# An antibody Fv against an anti-sigma factor antagonist

A helical leucine, touched by both chains of the starting antibody, sat at the centre of this site on the anti-sigma factor antagonist of Desulfocurvibacter africanus.

Target sequence: MDMEDRKENGRLVIRVSGRLDSATAPRFEERLMAAISGGEKRIAVNFESLEYISSAGLRVLLKAARELKTAGGGLALCCMRDYIREVFDLSGFVSIIPVVATEGEALNKIG

Starting Fv: VH: EVQLQESGPSLVKPSQTLSLTCSVTGDSSPYDIWSWIRKFPGNKLEYMGYIFYDGFTNYHPSLKSRISITRDTSKNQYYLQLNSVTTEDTATYYCASLIKGVWGAGTTVTVSS VL: DIVLTQSPATLSVTPGDSVSLSCRASQSVNNYLHWYQQKSHESPRLLIKYASTRESGIPSRFSGSGSGTDFTLSINSVETEDFGMYFCQQIYSLPNTFGGGTKLEIK

Here is the predicted structure of the unmutated complex.
């Protein structure tokens, strides 16, 4: 699992590639929590190159979304491949974390 | 082709535990979400909960105090336990693959004295 | 919980008729709505996912439309094999919920 990040007009964009599973989710959680404790309130996660997500990965996203909402910000996800999107949708989190098609849409969603 | 089959008792007494098994045969992805759904007399469907392919569970809030969904991946089986049943739990119970949209044939369980 | 209201409860038609079945949600579910068919003594069968995407192997006479709160399943030229129950399901919010069903029956 690899992560690349950048800032876009005060908003953090993280691109995640490879697998989000029980072995890699802790590194992703550490990155998100460090960003939030460091003051980031608006985060977009680009999943264009994500190949796999487990419940561990989903729970990290849910935790980050809750933390960002409490901080007055938000989390949005984008660019999911169809089967990743289907797993995420059927897990029941689409009403909690916005999922959109493009990075631009995700940036609009988080403000 | 994946197939699901529910099995278990057809009659359970009030206050007892209802235990059902979902047996999965055919080609199955290790990457699925397995659910239990029930249909009451009068055709009302209720989604009961799911087990994720890594073992994580999520339950309907009204059932969470008495439901358990578990699995035995070596047997390719998924289990429903529903504690402290009443006559209102009389229903046809289905297991389903959420990803494939495939349901079992259902098993009818009557709760009565 | 999001309530799904299906109408009509029963629809009596002659084979060859075209029909529309309605599903209305108590709040927006965007396009996170599926349609199922259940014939007597059979398992439910997924027909349409995400409001409008026909599942593989489903005849083209079935189509879905709508978003938000109002959804329609259309069957062009009903065939005798189409009679049975039709349910909508929302997967937008937990707990996922189902409509009460529409029975499609021969006139």
């Amino acid at each position: 699992m690899d992560m690349e990040d950048r800032k876009e007009n005060g908003r953090l964009v993280i691109r995640v590639s490879g697998r989000l599973d029980s072995a890699t989710a802790p590194r992703f959680e550490e990155r998100l929590m460090a960003a939030i404790s460091g003051g980031e309130k608006r985060i977009a996660v680009n999943f264009e190159s994500l190949e796999y997500i487990s419940s561990a990965g989903l729970r990290v996203l849910l935790k980050a979304a809750r933390e960002l909402k409490t901080a007055g910000g938000g989390l949005a996800l984008c660019c999911m491949r169809d089967y990743i999107r289907e797993v995420f949708d059927l897990s029941g989190f689409v009403s909690i974390i916005p999922v959109v098609a493009t990075e631009g849409e995700a940036l609009n969603k988080i403000g | 082709e994946v197939q699901l089959q529910e099995s278990g008792p057809s009659l359970v007494k009030p206050s007892q535990t209802l235990s059902l098994t979902c047996s999965v045969t055919g080609d199955s992805s290790p990457y699925d979400i397995w659910s239990w759904i029930r249909k009451f007399p009068g055709n009302k469907l209720e989604y009961m909960g799911y087990i994720f392919y890594d073992g994580f569970t999520n339950y309907h809030p009204s059932l969470k105090s008495r439901i358990s969904i578990t699995r035995d991946t070596s047997k390719n089986q998924y289990y429903l336990q529903l504690n402290s049943v009443t006559t209102e739990d009389t229903a046809t119970y289905y297991c389903a693959s959420l990803i494939k949209g495939v349901w079992g044939a259902g098993t009818t369980v009557t709760v009565s004295s | 919980d999001i309530v799904l209201t299906q109408s009509p409860a029963t629809l009596s038609v002659t084979p060859g008729d075209s029909v529309s079945l309605s599903c209305r949600a108590s709040q927006s579910v965007n396009n996170y709505l599926h349609w199922y068919q259940q014939k007597s003594h059979e398992s439910p069968r997924l027909l349409i996912k995400y409001a409008s995407t026909r599942e593989s192997g489903i005849p083209s006479r079935f189509s879905g439309s709508g978003s938000g709160t109002d959804f329609t399943l259309s069957i062009n030229s009903v065939e005798t094999e189409d009679f049975g129950m039709y349910f909508c399901q929302q997967i937008y919010s937990l707990p996922n919920t189902f409509g009460g069903g529409t029975k499609l029956e021969i006139k």

All structures and binding effects here were computed, and none was measured. Numbering is sequential along each chain, and residues without a heavy-chain or light-chain label belong to the target.

## The central helix and the Tyr52 loop

Round 1 paired heavy-chain Y50L with light-chain Y50Q. The first tyrosine had touched target Ser91 and hydrogen-bonded to its backbone; the second had touched and bonded to Asp89. Under these substitutions, the predicted interface became neither clearly stronger nor weaker, so the start remained the running best. Glutamine kept the Asp89 bond, while leucine lost Ser91. New contacts to Ser91 from heavy-chain Phe52 and light-chain Leu94 may have compensated.

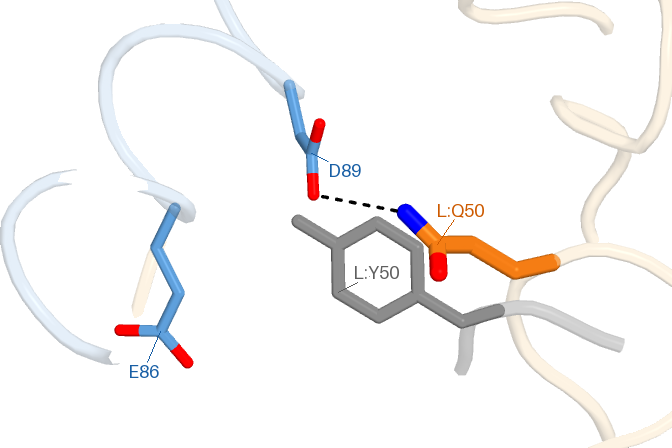
Light-chain Y50Q beside Glu86 and Asp89, with the old side chain gray, the new one orange and target residues blue. These views use one predicted model apiece and draw its polar contacts as dashes; the text counts only contacts that most of the models share.

Round 2 combined heavy-chain Y31K, where tyrosine lay against target Tyr52 and Tyr83, with light-chain I91F, where isoleucine touched Leu90. The pair left the modelled hold tighter and was carried forward. Lysine kept both aromatic neighbours, and phenylalanine reached Asp89 as well as Leu90. Broader coverage of the helix may have helped, though neither substitution was tested alone.

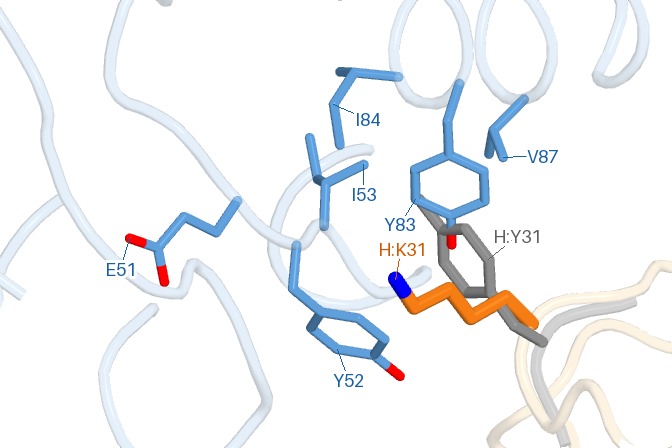
Heavy-chain Y31K near target Tyr52 and Tyr83.

Round 3 made heavy-chain Y53I and L98W, where tyrosine had rested on target Tyr52 and leucine had grazed Leu90. The substitutions compromised predicted affinity and were dropped. Isoleucine kept Tyr52, and tryptophan reached Leu90 and the Glu86 backbone, but heavy-chain Tyr50 lost Ser91. The added bulk may have shifted neighbouring contacts.

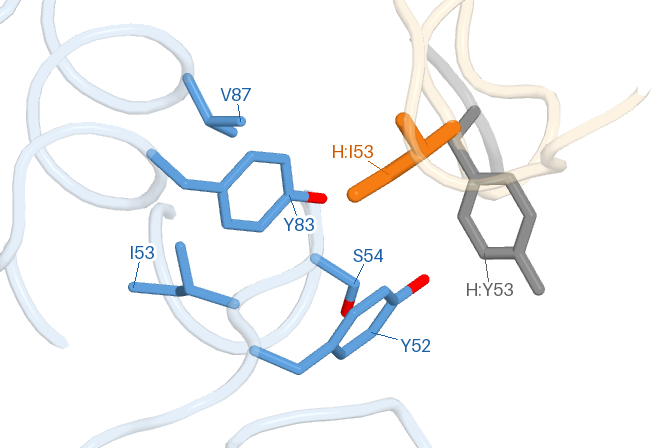
Heavy-chain Y53I near target Tyr52, Ile53 and Val87.

## Around Gly92 and Leu90

Round 4 tried light-chain L94E alone, replacing a CDR-L3 leucine that lay against target Gly92. Under L94E, computed affinity went down, so leucine stayed. Glutamate still touched Gly92, suggesting a cost for partly burying a charge with no positive partner.

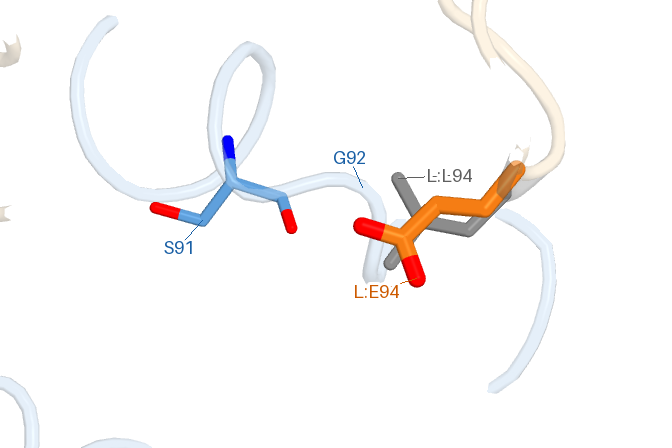
Light-chain L94E beside target Ser91 and Gly92.

Round 5 joined heavy-chain I33W and F56I. The isoleucine had only brushed target Val87 and Ser91, while the phenylalanine covered Ser55 and Arg59. The pair was predicted to impair binding severely and was discarded. Tryptophan met Val87 and Leu90, and the new isoleucine kept both partners, but packing at Ser91 and a hydrogen bond to Ser95 disappeared elsewhere. Crowding at the centre was one possible cause.

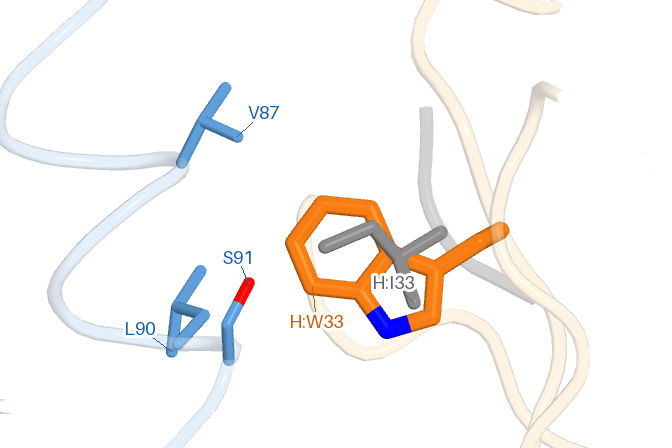
Heavy-chain I33W near target Val87, Leu90 and Ser91.

Round 6 repeated heavy-chain I33W, now with heavy-chain I99Y, whose CDR-H3 isoleucine touched target Glu86 and Val87. The modelled interface became weaker, and the running best stood. Tyrosine traded Val87 for Leu90, while tryptophan touched both. The two large rings may have competed for space.

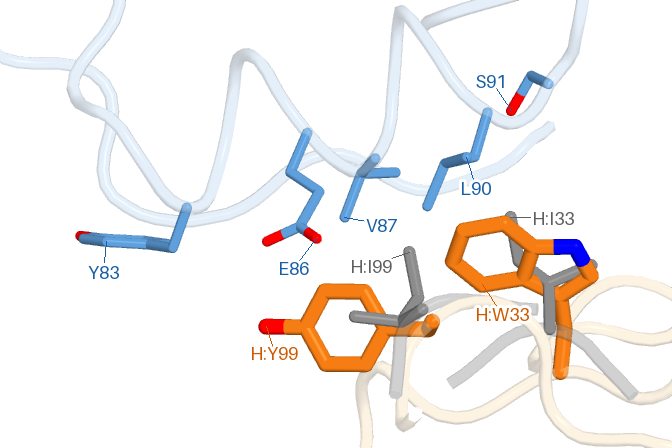
Heavy-chain I99Y and I33W around target Glu86, Val87 and Leu90.

Round 7 tested light-chain F91H, replacing the ring that covered target Asp89 and Leu90. It left the predicted hold looser than the running best's, so phenylalanine remained. Histidine kept Leu90 and bonded to the Asp89 backbone, while another Asp89 hydrogen bond passed from light-chain Tyr50 to light-chain Tyr32. Nonpolar packing apparently suited this spot better than a smaller, polar ring.

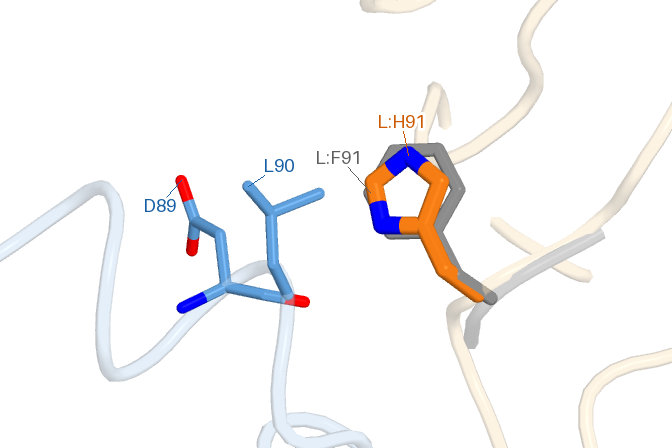
Light-chain F91H against target Asp89 and Leu90.

## From the acidic helix face to Ser95

Round 8 introduced light-chain Y50R and Y92P. The first tyrosine had bonded to target Asp89; the second lay along Val94 and Ser95, its backbone bonding twice to Ser95. The substitutions greatly compromised predicted affinity and were rejected. Arginine formed salt bridges with Glu86 and Asp89, but proline, which lacks a backbone NH, kept just one Ser95 bond and none of the packing. Those losses may have outweighed the charge pairing.

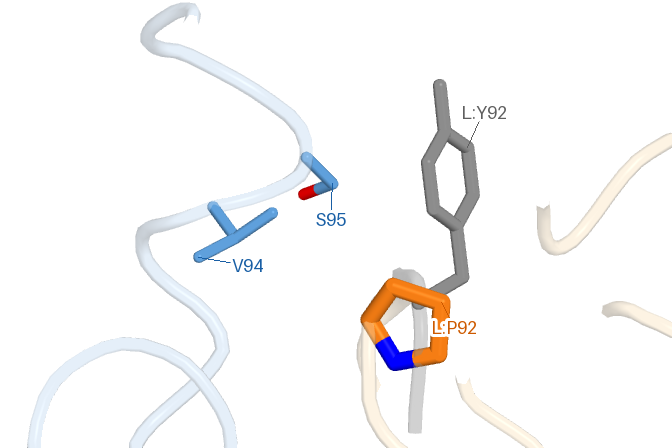
Light-chain Y92P beside target Val94 and Ser95.

Round 9 coupled heavy-chain I99L, at the contact with target Glu86 and Val87, to light-chain N96K, where asparagine had no consistent target partner. Computed affinity went up, and both entered the running best. Leucine preserved the old contacts, lysine bonded to the Leu90 backbone, and light-chain Leu94 gained Phe93. Lysine's longer reach offered a plausible explanation, although the two effects were not separated.

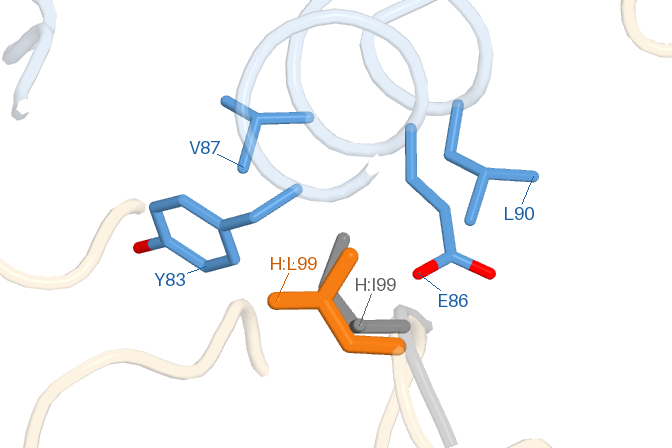
Heavy-chain I99L among target Tyr83, Glu86, Val87 and Leu90.

Round 10 brought together heavy-chain Y50Q and light-chain S93T. The tyrosine had touched and bonded to target Ser91, while the serine skimmed Gly92 and Ser95. By prediction, the pair probably impaired binding, and it was set aside. Glutamine kept the bond without the packing, threonine bonded to Ser95, and heavy-chain Phe52 lost Val87. Similar packing losses were tolerated in round 1, so the contacts did not settle the cause.

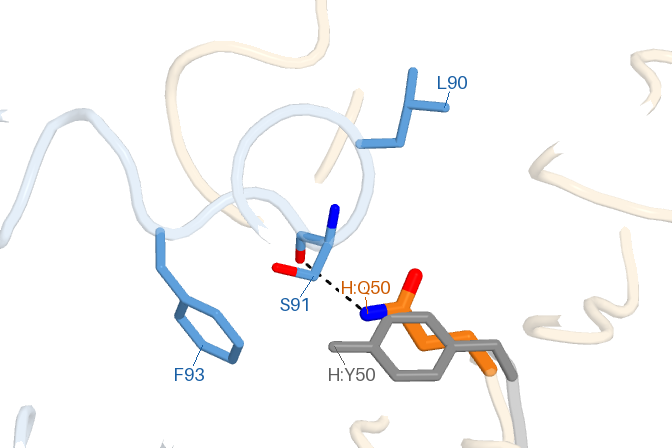
Heavy-chain Y50Q near target Leu90, Ser91 and Phe93.

Round 11 made heavy-chain L98Q and light-chain Y32D. The leucine had touched target Leu90; the tyrosine had bonded to Arg85 and rested against Asp89 and Val94. The predicted interface became much weaker, and neither was kept. Glutamine scarcely reached Leu90, while aspartate gave up the tyrosine's contacts and sat near Asp89. Repulsion between the two carboxylates likely contributed.

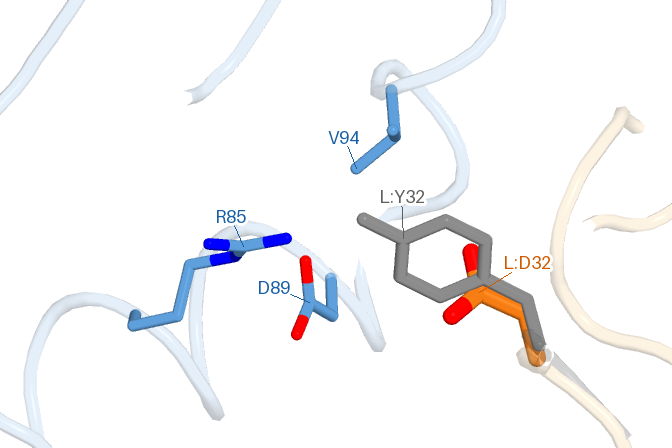
Light-chain Y32D near target Arg85, Asp89 and Val94.

## The two flanks and the helix between them

Round 12 combined heavy-chain D54L and L99W. The CDR-H2 aspartate had touched target Ser54 and bonded to both the backbone and side chain of Ser55; the leucine met Glu86 and Val87. The pair left the computed hold far looser and was dropped. The complex could not be modelled reliably, so the new contacts were unknown. Leucine's side chain cannot make those hydrogen bonds, and tryptophan may have been too large.

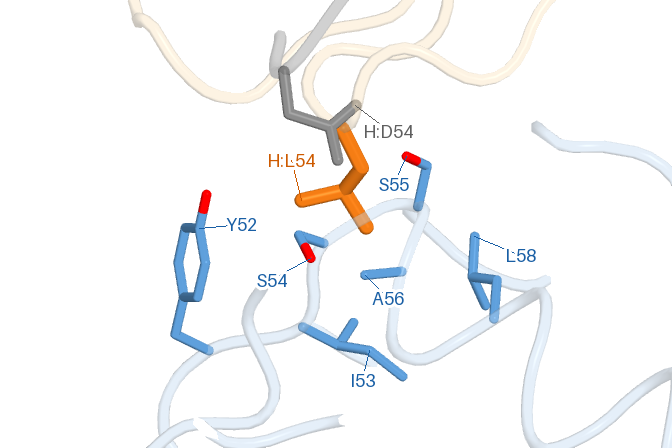
Heavy-chain D54L, laid onto the earlier design's pose, near target Ser54, Ser55 and Ala56.

Round 13 tried heavy-chain K31E and Y53R. Both old residues touched target Tyr52, and the tyrosine also met Ile53 and bonded to its backbone. The substitutions compromised modelled affinity, leaving the running best unchanged. Glutamate made hydrogen bonds to Tyr52 and Tyr83, but arginine found no lasting partner. Losing the tyrosine's fit against this loop may have cost more than those bonds returned.

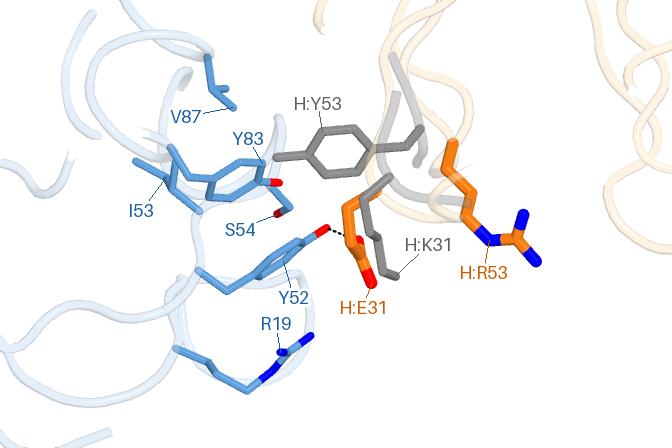
Heavy-chain K31E and Y53R near target Arg19, Tyr52, Ile53 and Tyr83.

Round 14 paired light-chain Y32H and L94I. The tyrosine had engaged target Arg85, Asp89 and Val94, and the leucine Gly92 and Phe93. Predicted affinity went down, and both were discarded. Their packing partners persisted, but histidine bonded to Asp89 instead of Arg85, and light-chain Tyr92 lost a bond to Ser95. The altered hydrogen bonding was possibly responsible.

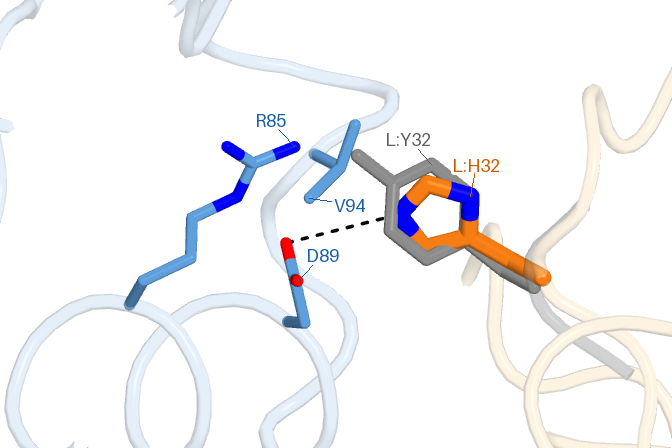
Light-chain Y32H beside target Arg85, Asp89 and Val94.

Round 15 tested heavy-chain L98E alone, replacing a CDR-H3 leucine that touched target Leu90. It was predicted to improve binding and was kept. Glutamate hardly reached Leu90, but heavy-chain Ile33 and heavy-chain Leu99 closed onto it, while heavy-chain Phe56 lost Arg59. Repacking may have helped, although it also occurred in round 11, and no contact explained a benefit from the charge itself.

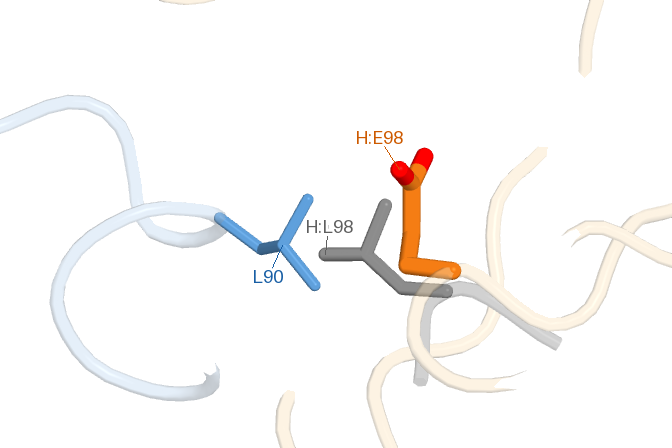
Heavy-chain L98E near target Leu90.

## The interface as a whole

The overall best design came from round 15 and was predicted to bind far better than the start. It carried heavy-chain Y31K, L98E and I99L with light-chain I91F and N96K.

Final Fv: VH: EVQLQESGPSLVKPSQTLSLTCSVTGDSSPKDIWSWIRKFPGNKLEYMGYIFYDGFTNYHPSLKSRISITRDTSKNQYYLQLNSVTTEDTATYYCASELKGVWGAGTTVTVSS VL: DIVLTQSPATLSVTPGDSVSLSCRASQSVNNYLHWYQQKSHESPRLLIKYASTRESGIPSRFSGSGSGTDFTLSINSVETEDFGMYFCQQFYSLPKTFGGGTKLEIK

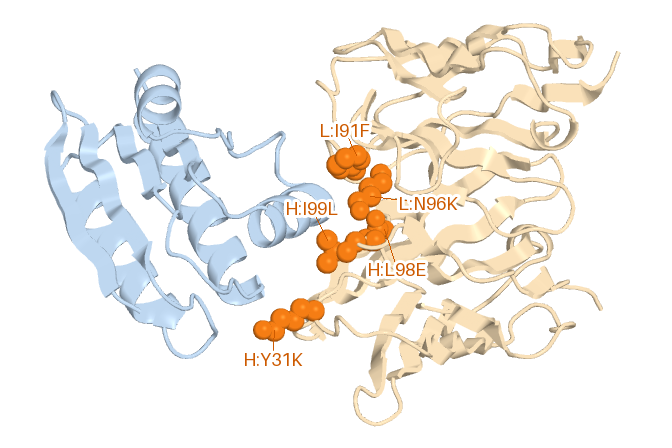
The final complex, with the target pale blue, the binder pale orange and side chains that differ from the start as orange spheres.

The predictions favored surrounding target Leu90 with nonpolar side chains: medium-sized ones at heavy-chain 33 and 99, and phenylalanine at light-chain 91. Lysine at light-chain 96 added a bond to the target backbone, and glutamate was preferred to leucine at heavy-chain 98.

On one flank, the favored design kept aromatics at heavy-chain 52 and 53, with aspartate at heavy-chain 54 bonding to Ser55. On the other, tyrosines at light-chain 32 and 92 held Arg85 and the Ser95 loop, and leucine at light-chain 94 covered Gly92.

The predictions disfavored glutamate at light-chain 94 and histidine at light-chain 91. Less certainly, since these came in pairs, they argued against bulky rings at heavy-chain 33, 98 and 99, an acid facing Asp89, and proline at light-chain 92.